# Substitutions in a minibinder against ribosomal protein uL18

The target is large ribosomal subunit protein uL18 from Hyphomonas neptunium.

Target sequence: MKTSREKLQRRAQRVRTKLRRVAEGRPRLSVSRSHKNISVQIIDDEKGITLASASTLEKEVIASAKSSGNVEAAALVGKAIAERAKKAGVEDVVFDRGGYMFHGRVKALADAAREGGLKF

Starting minibinder: QSFLSTSEQIRITKSMIHAVQRRLRSGLLSERESELNRMILKTLLQIVLPLYQRQAIEEDEEAEQQ

In silico complex, binder last:
Amino acid sequence: MKTSREKLQRRAQRVRTKLRRVAEGRPRLSVSRSHKNISVQIIDDEKGITLASASTLEKEVIASAKSSGNVEAAALVGKAIAERAKKAGVEDVVFDRGGYMFHGRVKALADAAREGGLKF
Amino acid sequence: QSFLSTSEQIRITKSMIHAVQRRLRSGLLSERESELNRMILKTLLQIVLPLYQRQAIEEDEEAEQQ
């Protein structure tokens, strides 16, 4: 049997939890690029943990691509991170392209991630 | 009187909060712009709080209908 006071306390806790989460912001979709590879992480900065990641260094991710350093491989990484984010319960992120221009491989990754269901 | 449901009002307000948070994290704002966006964020959080409170009441009332 739940008392009226217990019901109000549980309701207030739900509200506080929702407010805390929206105030903390969304995880970061962080891109790292080298000449031969592109990688991406979903990072919870408050907890200091990675919630999901994907990279052209993973052969299974780029199995259908001719090279790890092209736009096709970057799109496959984008698809993979979207799928892995869904499994991790992450849908809304902030895109962090670092210092990279938004074109080429970075753009292909981002477009594929959005098509896979990530929101940013 | 709003025609939007509580959930719709929350969705819109959260979208604005997320946009402000993205701008603040971008590294592209001046000091003045950053201060303005932090004030806007505070205001949006004050707006969303009663919406979450109303939503929680509605959820509890709906659960008790069963």
């Amino acid at each position: 049997m739940k008392t009226s006071r217990e019901k109000l306390q549980r309701r207030a806790q739900r509200v506080r939890t929702k407010l805390r989460r929206v105030a903390e912001g969304r995880p970061r979709l962080s891109v790292s690029r080298s000449h031969k590879n592109i990688s991406v992480q979903i990072i919870d900065d408050e907890k200091g943990i990675t919630l999901a990641s994907a990279s052209t260094l993973e052969k299974e991710v780029i199995a259908s691509a001719k090279s790890s350093g092209n736009v096709e491989a970057a799109a496959l990484v984008g698809k993979a991170i979207a799928e892995r984010a869904k499994k991790a319960g992450v849908e809304d992120v902030v895109f962090d392209r670092g210092g990279y221009m938004f074109h080429g491989r970075v753009k292909a990754l981002a477009d594929a991630a959005r098509e896979g269901g990530l929101k940013f | 009187q709003s025609f939007l449901s509580t959930s719709e009002q929350i969705r819109i307000t959260k979208s604005m909060i997320h946009a402000v948070q993205r701008r603040l994290r971008s590294g592209l704002l001046s000091e003045r712009e950053s201060e303005l966006n932090r004030m806007i964020l505070k205001t949006l959080l004050q707006i969303v709080l009663p919406l979450y409170q109303r939503q929680a009441i509605e959820e509890d009332e709906e659960a008790e209908q069963q």

All structures and binding effects here are predictions from modelled interfaces, and none has been measured.

## Q21W and E59Y

The interface with Q21W and E59Y is likely far worse than that of the starting parent sequence. Binder Gln21 hydrogen-bonds to the target backbone at Val22 and Ala23, while Glu59 forms salt bridges with target Arg14 and Lys18. Aromatic rings are poor replacements for these polar groups, but the variant has no reliable pose to show which change matters.

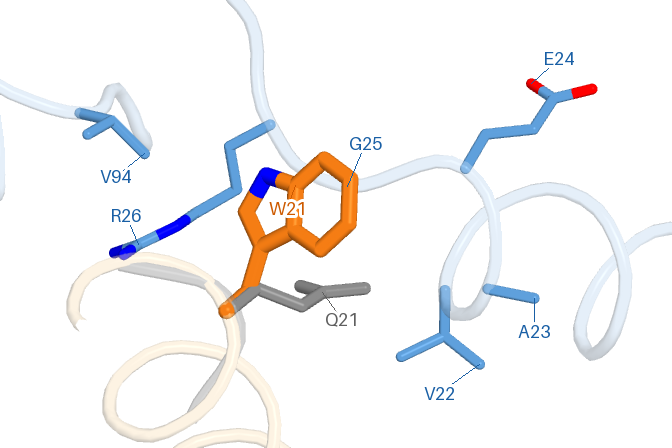
Q21W laid onto the parent's pose near target Val22, Ala23 and Arg26, with the old side chain gray, the new one orange and target residues blue. In every panel, a dashed line is a polar contact in that particular model; a bond that most other predictions lack is treated as absent in the text.

## I57M and D60T

With I57M and D60T, predicted engagement of the target wanes sharply. In the parent, both positions rest against target Arg11, and binder Asp60 also pairs with the charges of Arg11 and Arg14. The variant cannot be placed confidently. Losing the carboxylate is a plausible cause, though methionine may contribute.

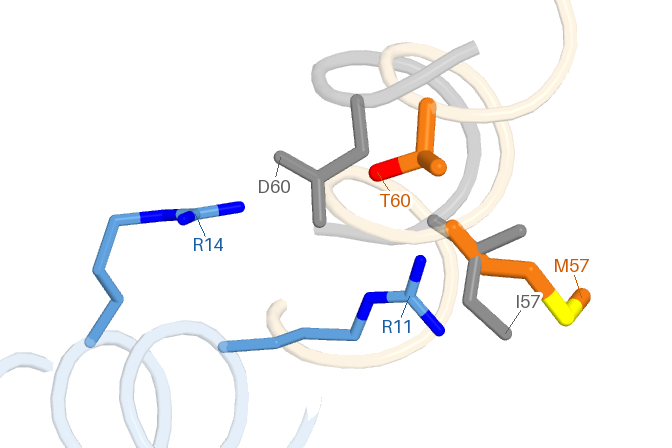
D60T and I57M on the parent's pose, beside target Arg11 and Arg14.

## H18Y and Y52E

The H18Y and Y52E variant has much lower predicted affinity than the parent. Binder His18 lies against target Arg26, and Tyr52 covers target Lys18 and Leu19. Glutamate would offer that leucine little nonpolar surface, but no dependable complex emerges and the two effects remain entangled.

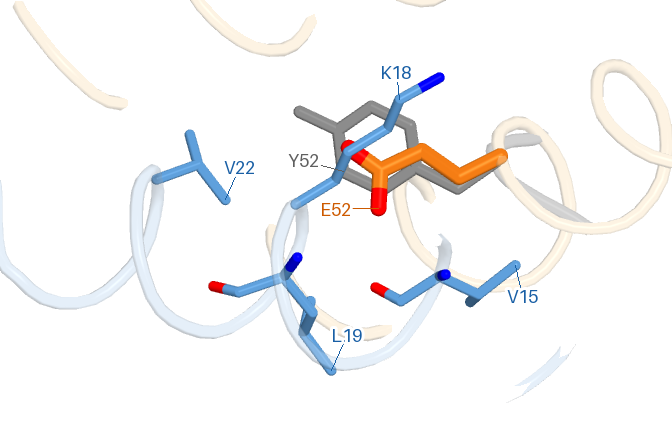
Y52E on the parent's pose, near target Val15, Lys18, Leu19 and Val22.

## L45K and D60P

As for L45K and D60P, the binder is expected to bind far worse, and its position becomes uncertain. Lysine puts a charge where binder Leu45 touches target Ala23. Proline removes Asp60's salt bridges to target Arg11 and Arg14 and may distort the binder's second helix. Either could be costly.

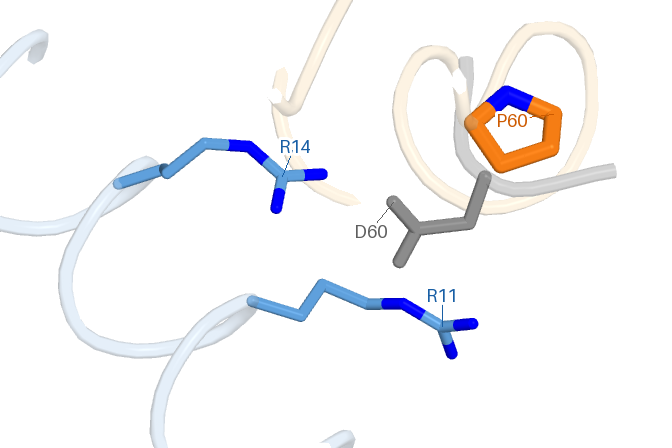
D60P on the parent's pose, next to target Arg11 and Arg14.

## L45V

The L45V interface is likely worse than the parent's. Binder Val45 keeps leucine's contact with target Ala23, and both it and binder Leu49 now reach target Leu19. These contacts do not explain the decline, although valine's weaker preference for helices might.

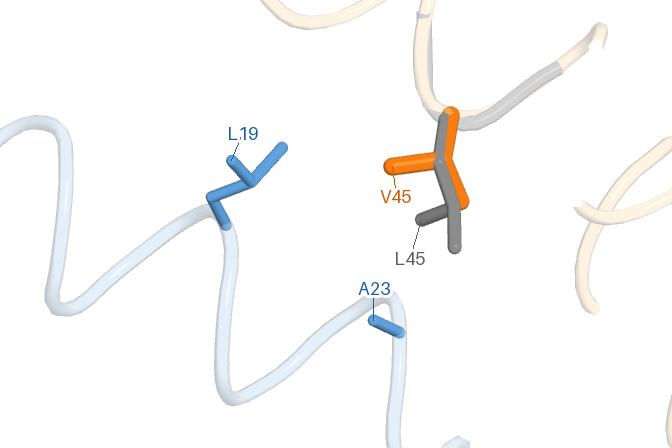
L45V near target Leu19 and Ala23, with the parent laid onto the new pose.

## Q21L and E64D

Modelled engagement weakens with Q21L and E64D. Binder Leu21 touches target Ala23 but cannot make glutamine's hydrogen bonds to the target backbone. Asp64 gains a salt bridge to target Lys7, where Glu64 had no lasting partner, and binder Arg25 finds the backbone of target Glu24. The lost hydrogen bonds may outweigh these gains.

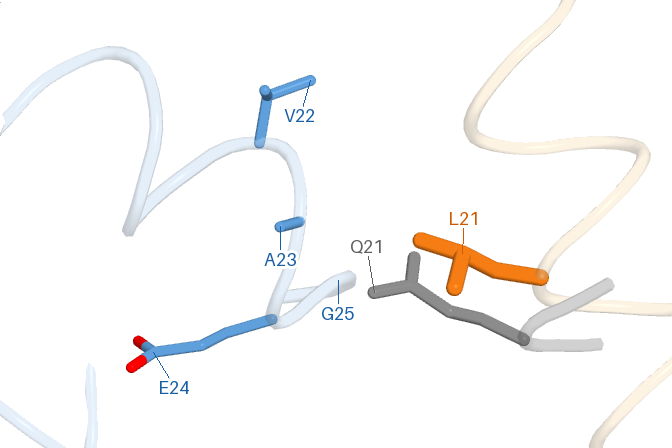
Q21L beside target Val22, Ala23, Glu24 and Gly25.

## Q53E and I57E

The variant carrying Q53E and I57E falls far below the parent in predicted affinity. Binder Gln53 sits against target Val15, and Ile57 against target Arg11. Acids might seem suited to this basic helix, yet no convincing pose results. A charge beside Val15 could be the problem, but this pair cannot establish that.

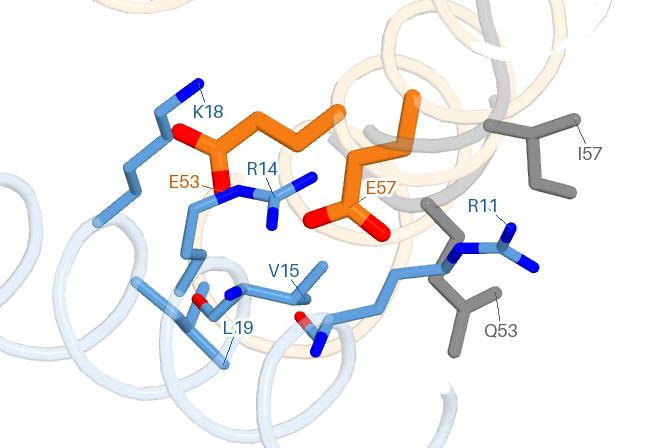
I57E and Q53E on the parent's pose, near target Arg11, Arg14, Val15 and Lys18.

## K14E and K42F

With K14E and K42F, the binder is predicted to bind better, and this becomes the parent sequence. Binder Glu14 retains lysine's contact with target Val22 and adds a salt bridge to target Arg21. Lys42 had no consistent partner, whereas Phe42 nestles among target Phe95, Phe102, Arg114 and Phe120, a largely aromatic patch well suited to a phenyl ring.

The pose also shifts. Binder Arg25 and Arg38 pair with target Glu24 and Asp92, respectively, while Gln21's hydrogen bond and Leu45's contact to target Ala23 disappear. Both substitutions could contribute to the gain.

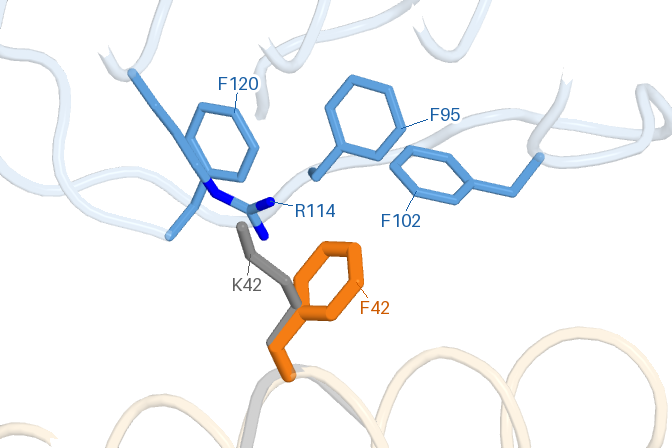
K42F among target Phe95, Phe102, Arg114 and Phe120, with the previous parent laid onto the new pose.

## I10R

The interface with I10R is likely much poorer than the parent's. Binder Ile10 only grazes target Arg21, and Arg10 finds no stable contact. The salt bridge from binder Glu14 to Arg21 disappears, as does that from binder Arg38 to target Asp92. The added positive charge may repel Arg21 or compete for Glu14.

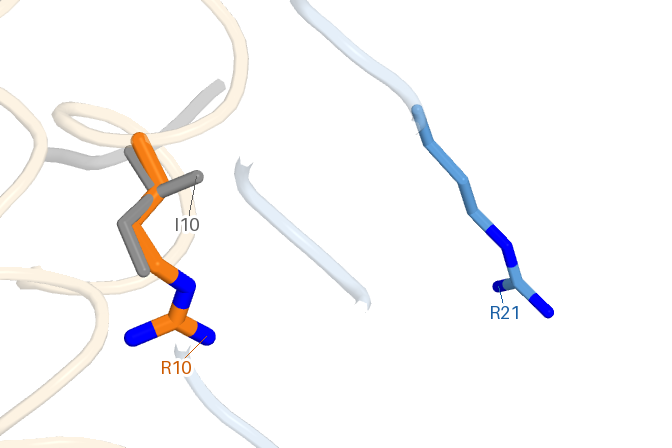
I10R near target Arg21.

## L41E

Predicted engagement intensifies with L41E, which is carried forward. Binder Leu41 scarcely reaches target Arg26, but glutamate forms a salt bridge with it. That pairing apparently outweighs the nearby negative charge of target Glu24 and some lost packing, between binder Tyr52 and target Leu19 and between binder Gln55 and target Lys18.

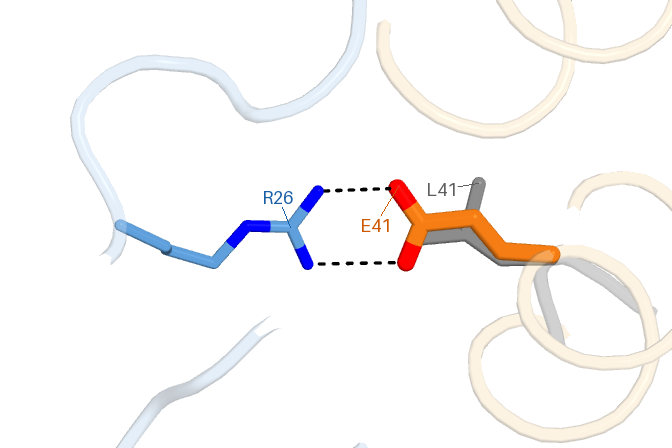
L41E beside target Arg26.

## L49Y

The L49Y variant has lower predicted affinity than the parent. Where binder Leu49 makes only glancing contacts, tyrosine presses against target Val15, Leu19 and Gly98 and hydrogen-bonds to Asp96. However, hydrogen bonds from binder Gln46 to target Arg97 and from binder Gln53 to the target's Gly98 backbone are lost. The larger ring seems to gain its contacts at its neighbours' expense.

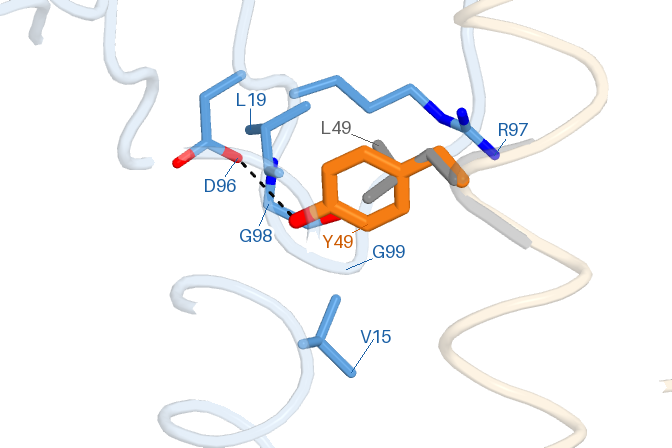
L49Y near target Val15, Leu19, Asp96, Arg97 and Gly98.

## H18Y and I57E

As for H18Y with I57E, modelled binding improves, and both join the parent sequence. Binder His18 only brushes target Val22, while tyrosine lies against it and hydrogen-bonds to the backbone of target Arg21. Glu57 keeps isoleucine's contact with target Arg11, adding a complementary charge but no salt bridge. Binder Tyr52 also regains target Leu19.

Each substitution appeared earlier in an unfavorable pair, with a different companion and parent, so a pair's outcome need not apply to each member.

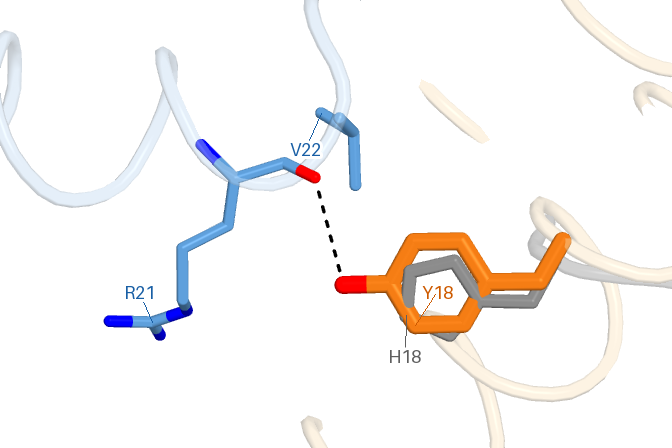
H18Y beside target Arg21 and Val22.

## Y18Q and R25E

The interface with Y18Q and R25E is likely far worse than the parent's. Binder Gln18 loses tyrosine's hold on target Arg21 and Val22, and Glu25 cannot replace arginine's salt bridge to target Glu24, which it would tend to repel. Neither new residue maintains a contact, and the pose shifts, suggesting that these positions help seat the first helix.

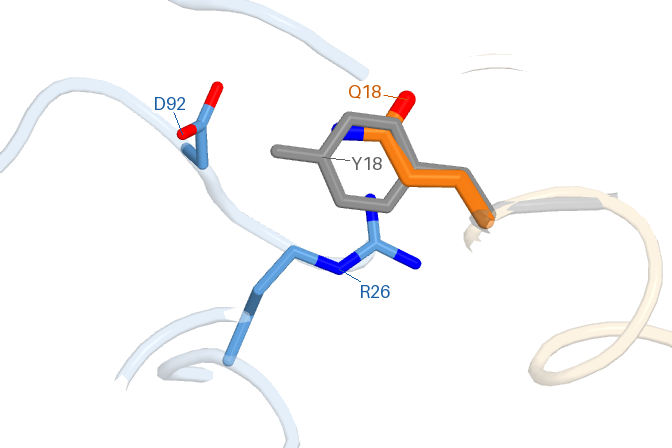
Y18Q with target Arg26 and Asp92, the parent laid onto the new pose.

## R25L and E57N

Engagement is predicted to drop steeply with R25L and E57N. Leucine removes the binder's positive charge facing target Glu24, and asparagine puts a shorter, neutral side chain where Glu57 meets target Arg11. No trustworthy pose is found, so the cost cannot be divided between them.

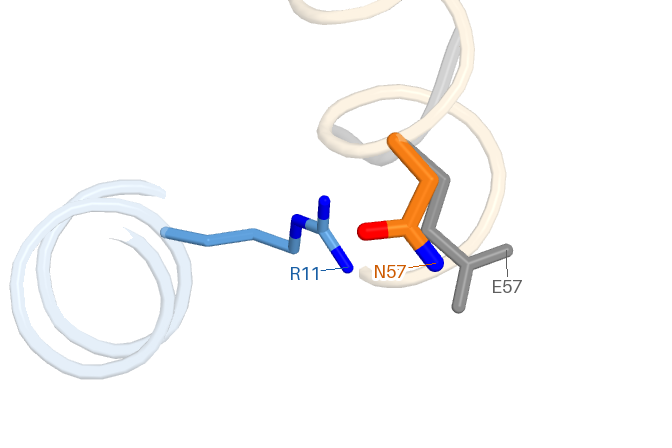
E57N on the parent's pose, beside target Arg11.

## E14D and Y18Q

The E14D and Y18Q variant is lower in predicted affinity than the parent. Binder Asp14 keeps the charge but loses the salt bridge to target Arg21, presumably for lack of reach, and only skims target Val22. Gln18 again has no steady partner. Farther away, binder Glu59 loses its salt bridge to target Lys18.

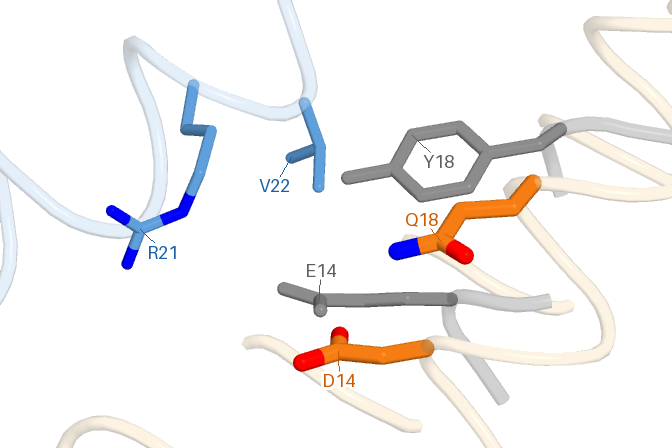
E14D and Y18Q near target Arg21 and Val22.

## F42P

With F42P, the binder is expected to bind far worse. Of the target patch formed by Phe95, Phe102, Arg114 and Phe120, proline retains only Phe120. Hydrogen bonds from binder Tyr18 and Gln46 to target Arg21 and Arg97, respectively, also go. Lost aromatic packing and a disturbed helix could both be responsible.

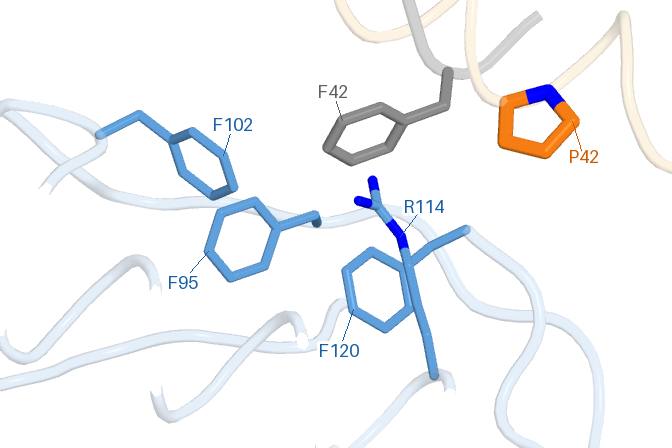
F42P beside target Phe95, Phe102, Arg114 and Phe120.

## F42W and L49A

The interface with F42W and L49A is likely much worse than the parent's, and its geometry is unresolved. Tryptophan may be too bulky for the aromatic patch that holds binder Phe42. However, alanine also trims Leu49, which lightly touches target Asp96 and Arg97, so tryptophan cannot be blamed alone.

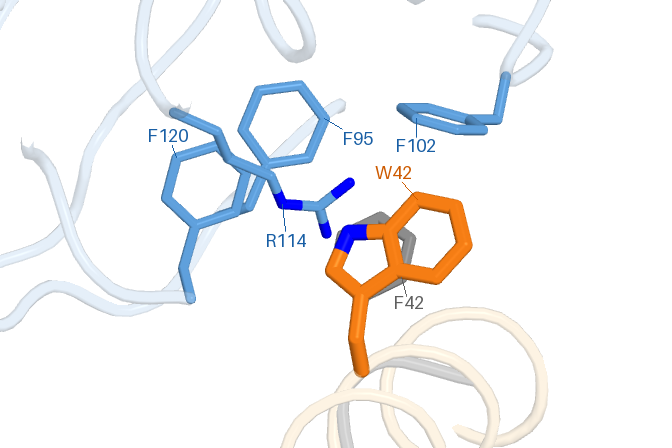
F42W on the parent's pose, among target Phe95, Phe102, Arg114 and Phe120.

## F42L

Modelled engagement wanes greatly with F42L. Binder Leu42 leaves the aromatic patch for target Asp92 and Lys119, and in the shifted pose binder Glu14 and Tyr18 lose their bonds to target Arg21. Leucine is nonpolar and favors helices, so the result suggests that phenylalanine's flat ring itself matters.

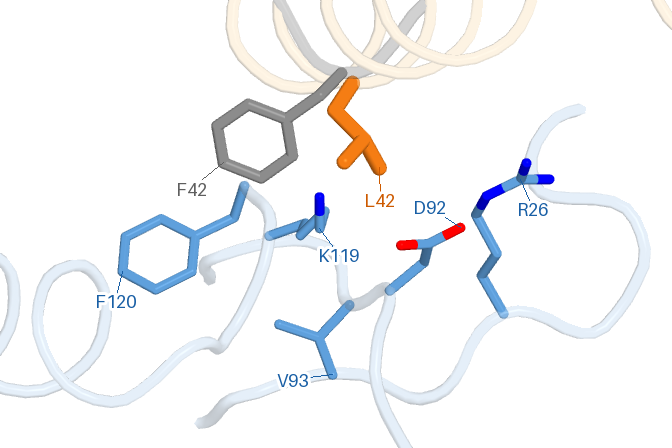
F42L near target Asp92, Lys119 and Phe120, with the parent laid onto the new pose.

## E14D and E57R

The variant with E14D and E57R has lower predicted affinity than the parent. Binder Asp14 again misses the salt bridge to target Arg21. Arg57 still lies against target Arg11, but now brings a like charge. Binder Tyr18's hydrogen bond and Glu59's salt bridge to target Lys18 are lost too, and either substitution may contribute.

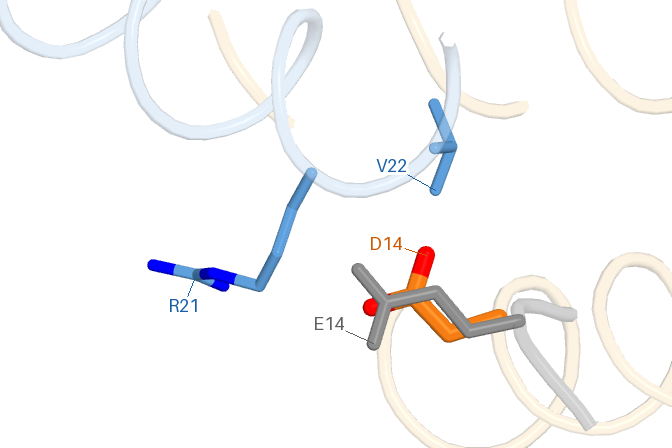
E14D near target Arg21 and Val22.

## The design with K14E, H18Y, L41E, K42F and I57E

The best design overall carries these five substitutions. Its interface is modelled confidently, and it is predicted to bind far better than the starting sequence.

Final sequence: QSFLSTSEQIRITESMIYAVQRRLRSGLLSERESELNRMIEFTLLQIVLPLYQRQAEEEDEEAEQQ

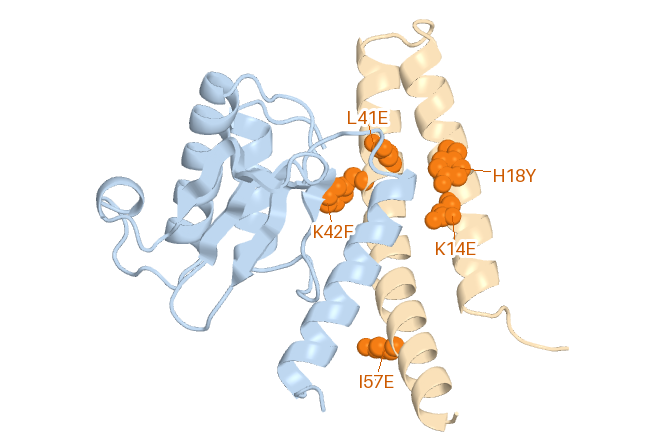
The final complex, with the target pale blue, the binder pale orange and side chains that differ from the start as orange spheres.

## What the predictions favor against uL18

The clearest preference is for phenylalanine at binder position 42, against target Phe95, Phe102, Arg114 and Phe120. Glutamate at binder position 41, facing target Arg26, is also supported by a single substitution.

On the binder's first helix, the predictions favor Glu14 to reach target Arg21, Tyr18 to cover target Val22 and bond to the adjacent backbone, Gln21 for backbone hydrogen bonding, and Arg25 opposite target Glu24. On the second, Leu45 and Tyr52 supply nonpolar contact around target Leu19 and Val22, and Gln46 bonds to target Arg97. The acidic run of binder Glu57, Glu59, Asp60 and Glu64 complements target Lys7, Arg11, Arg14 and Lys18. Most of these preferences rest on paired substitutions or modelled contacts, so they are less certain.

The predictions argue against leucine or proline at binder position 42, arginine at 10, valine at 45 and tyrosine at 49. More tentatively, they discourage shortening Glu14, exchanging Tyr18 for glutamine, or removing the charge of Arg25 or Asp60. Added contacts alone do not ensure a predicted gain, especially when existing hydrogen bonds are lost.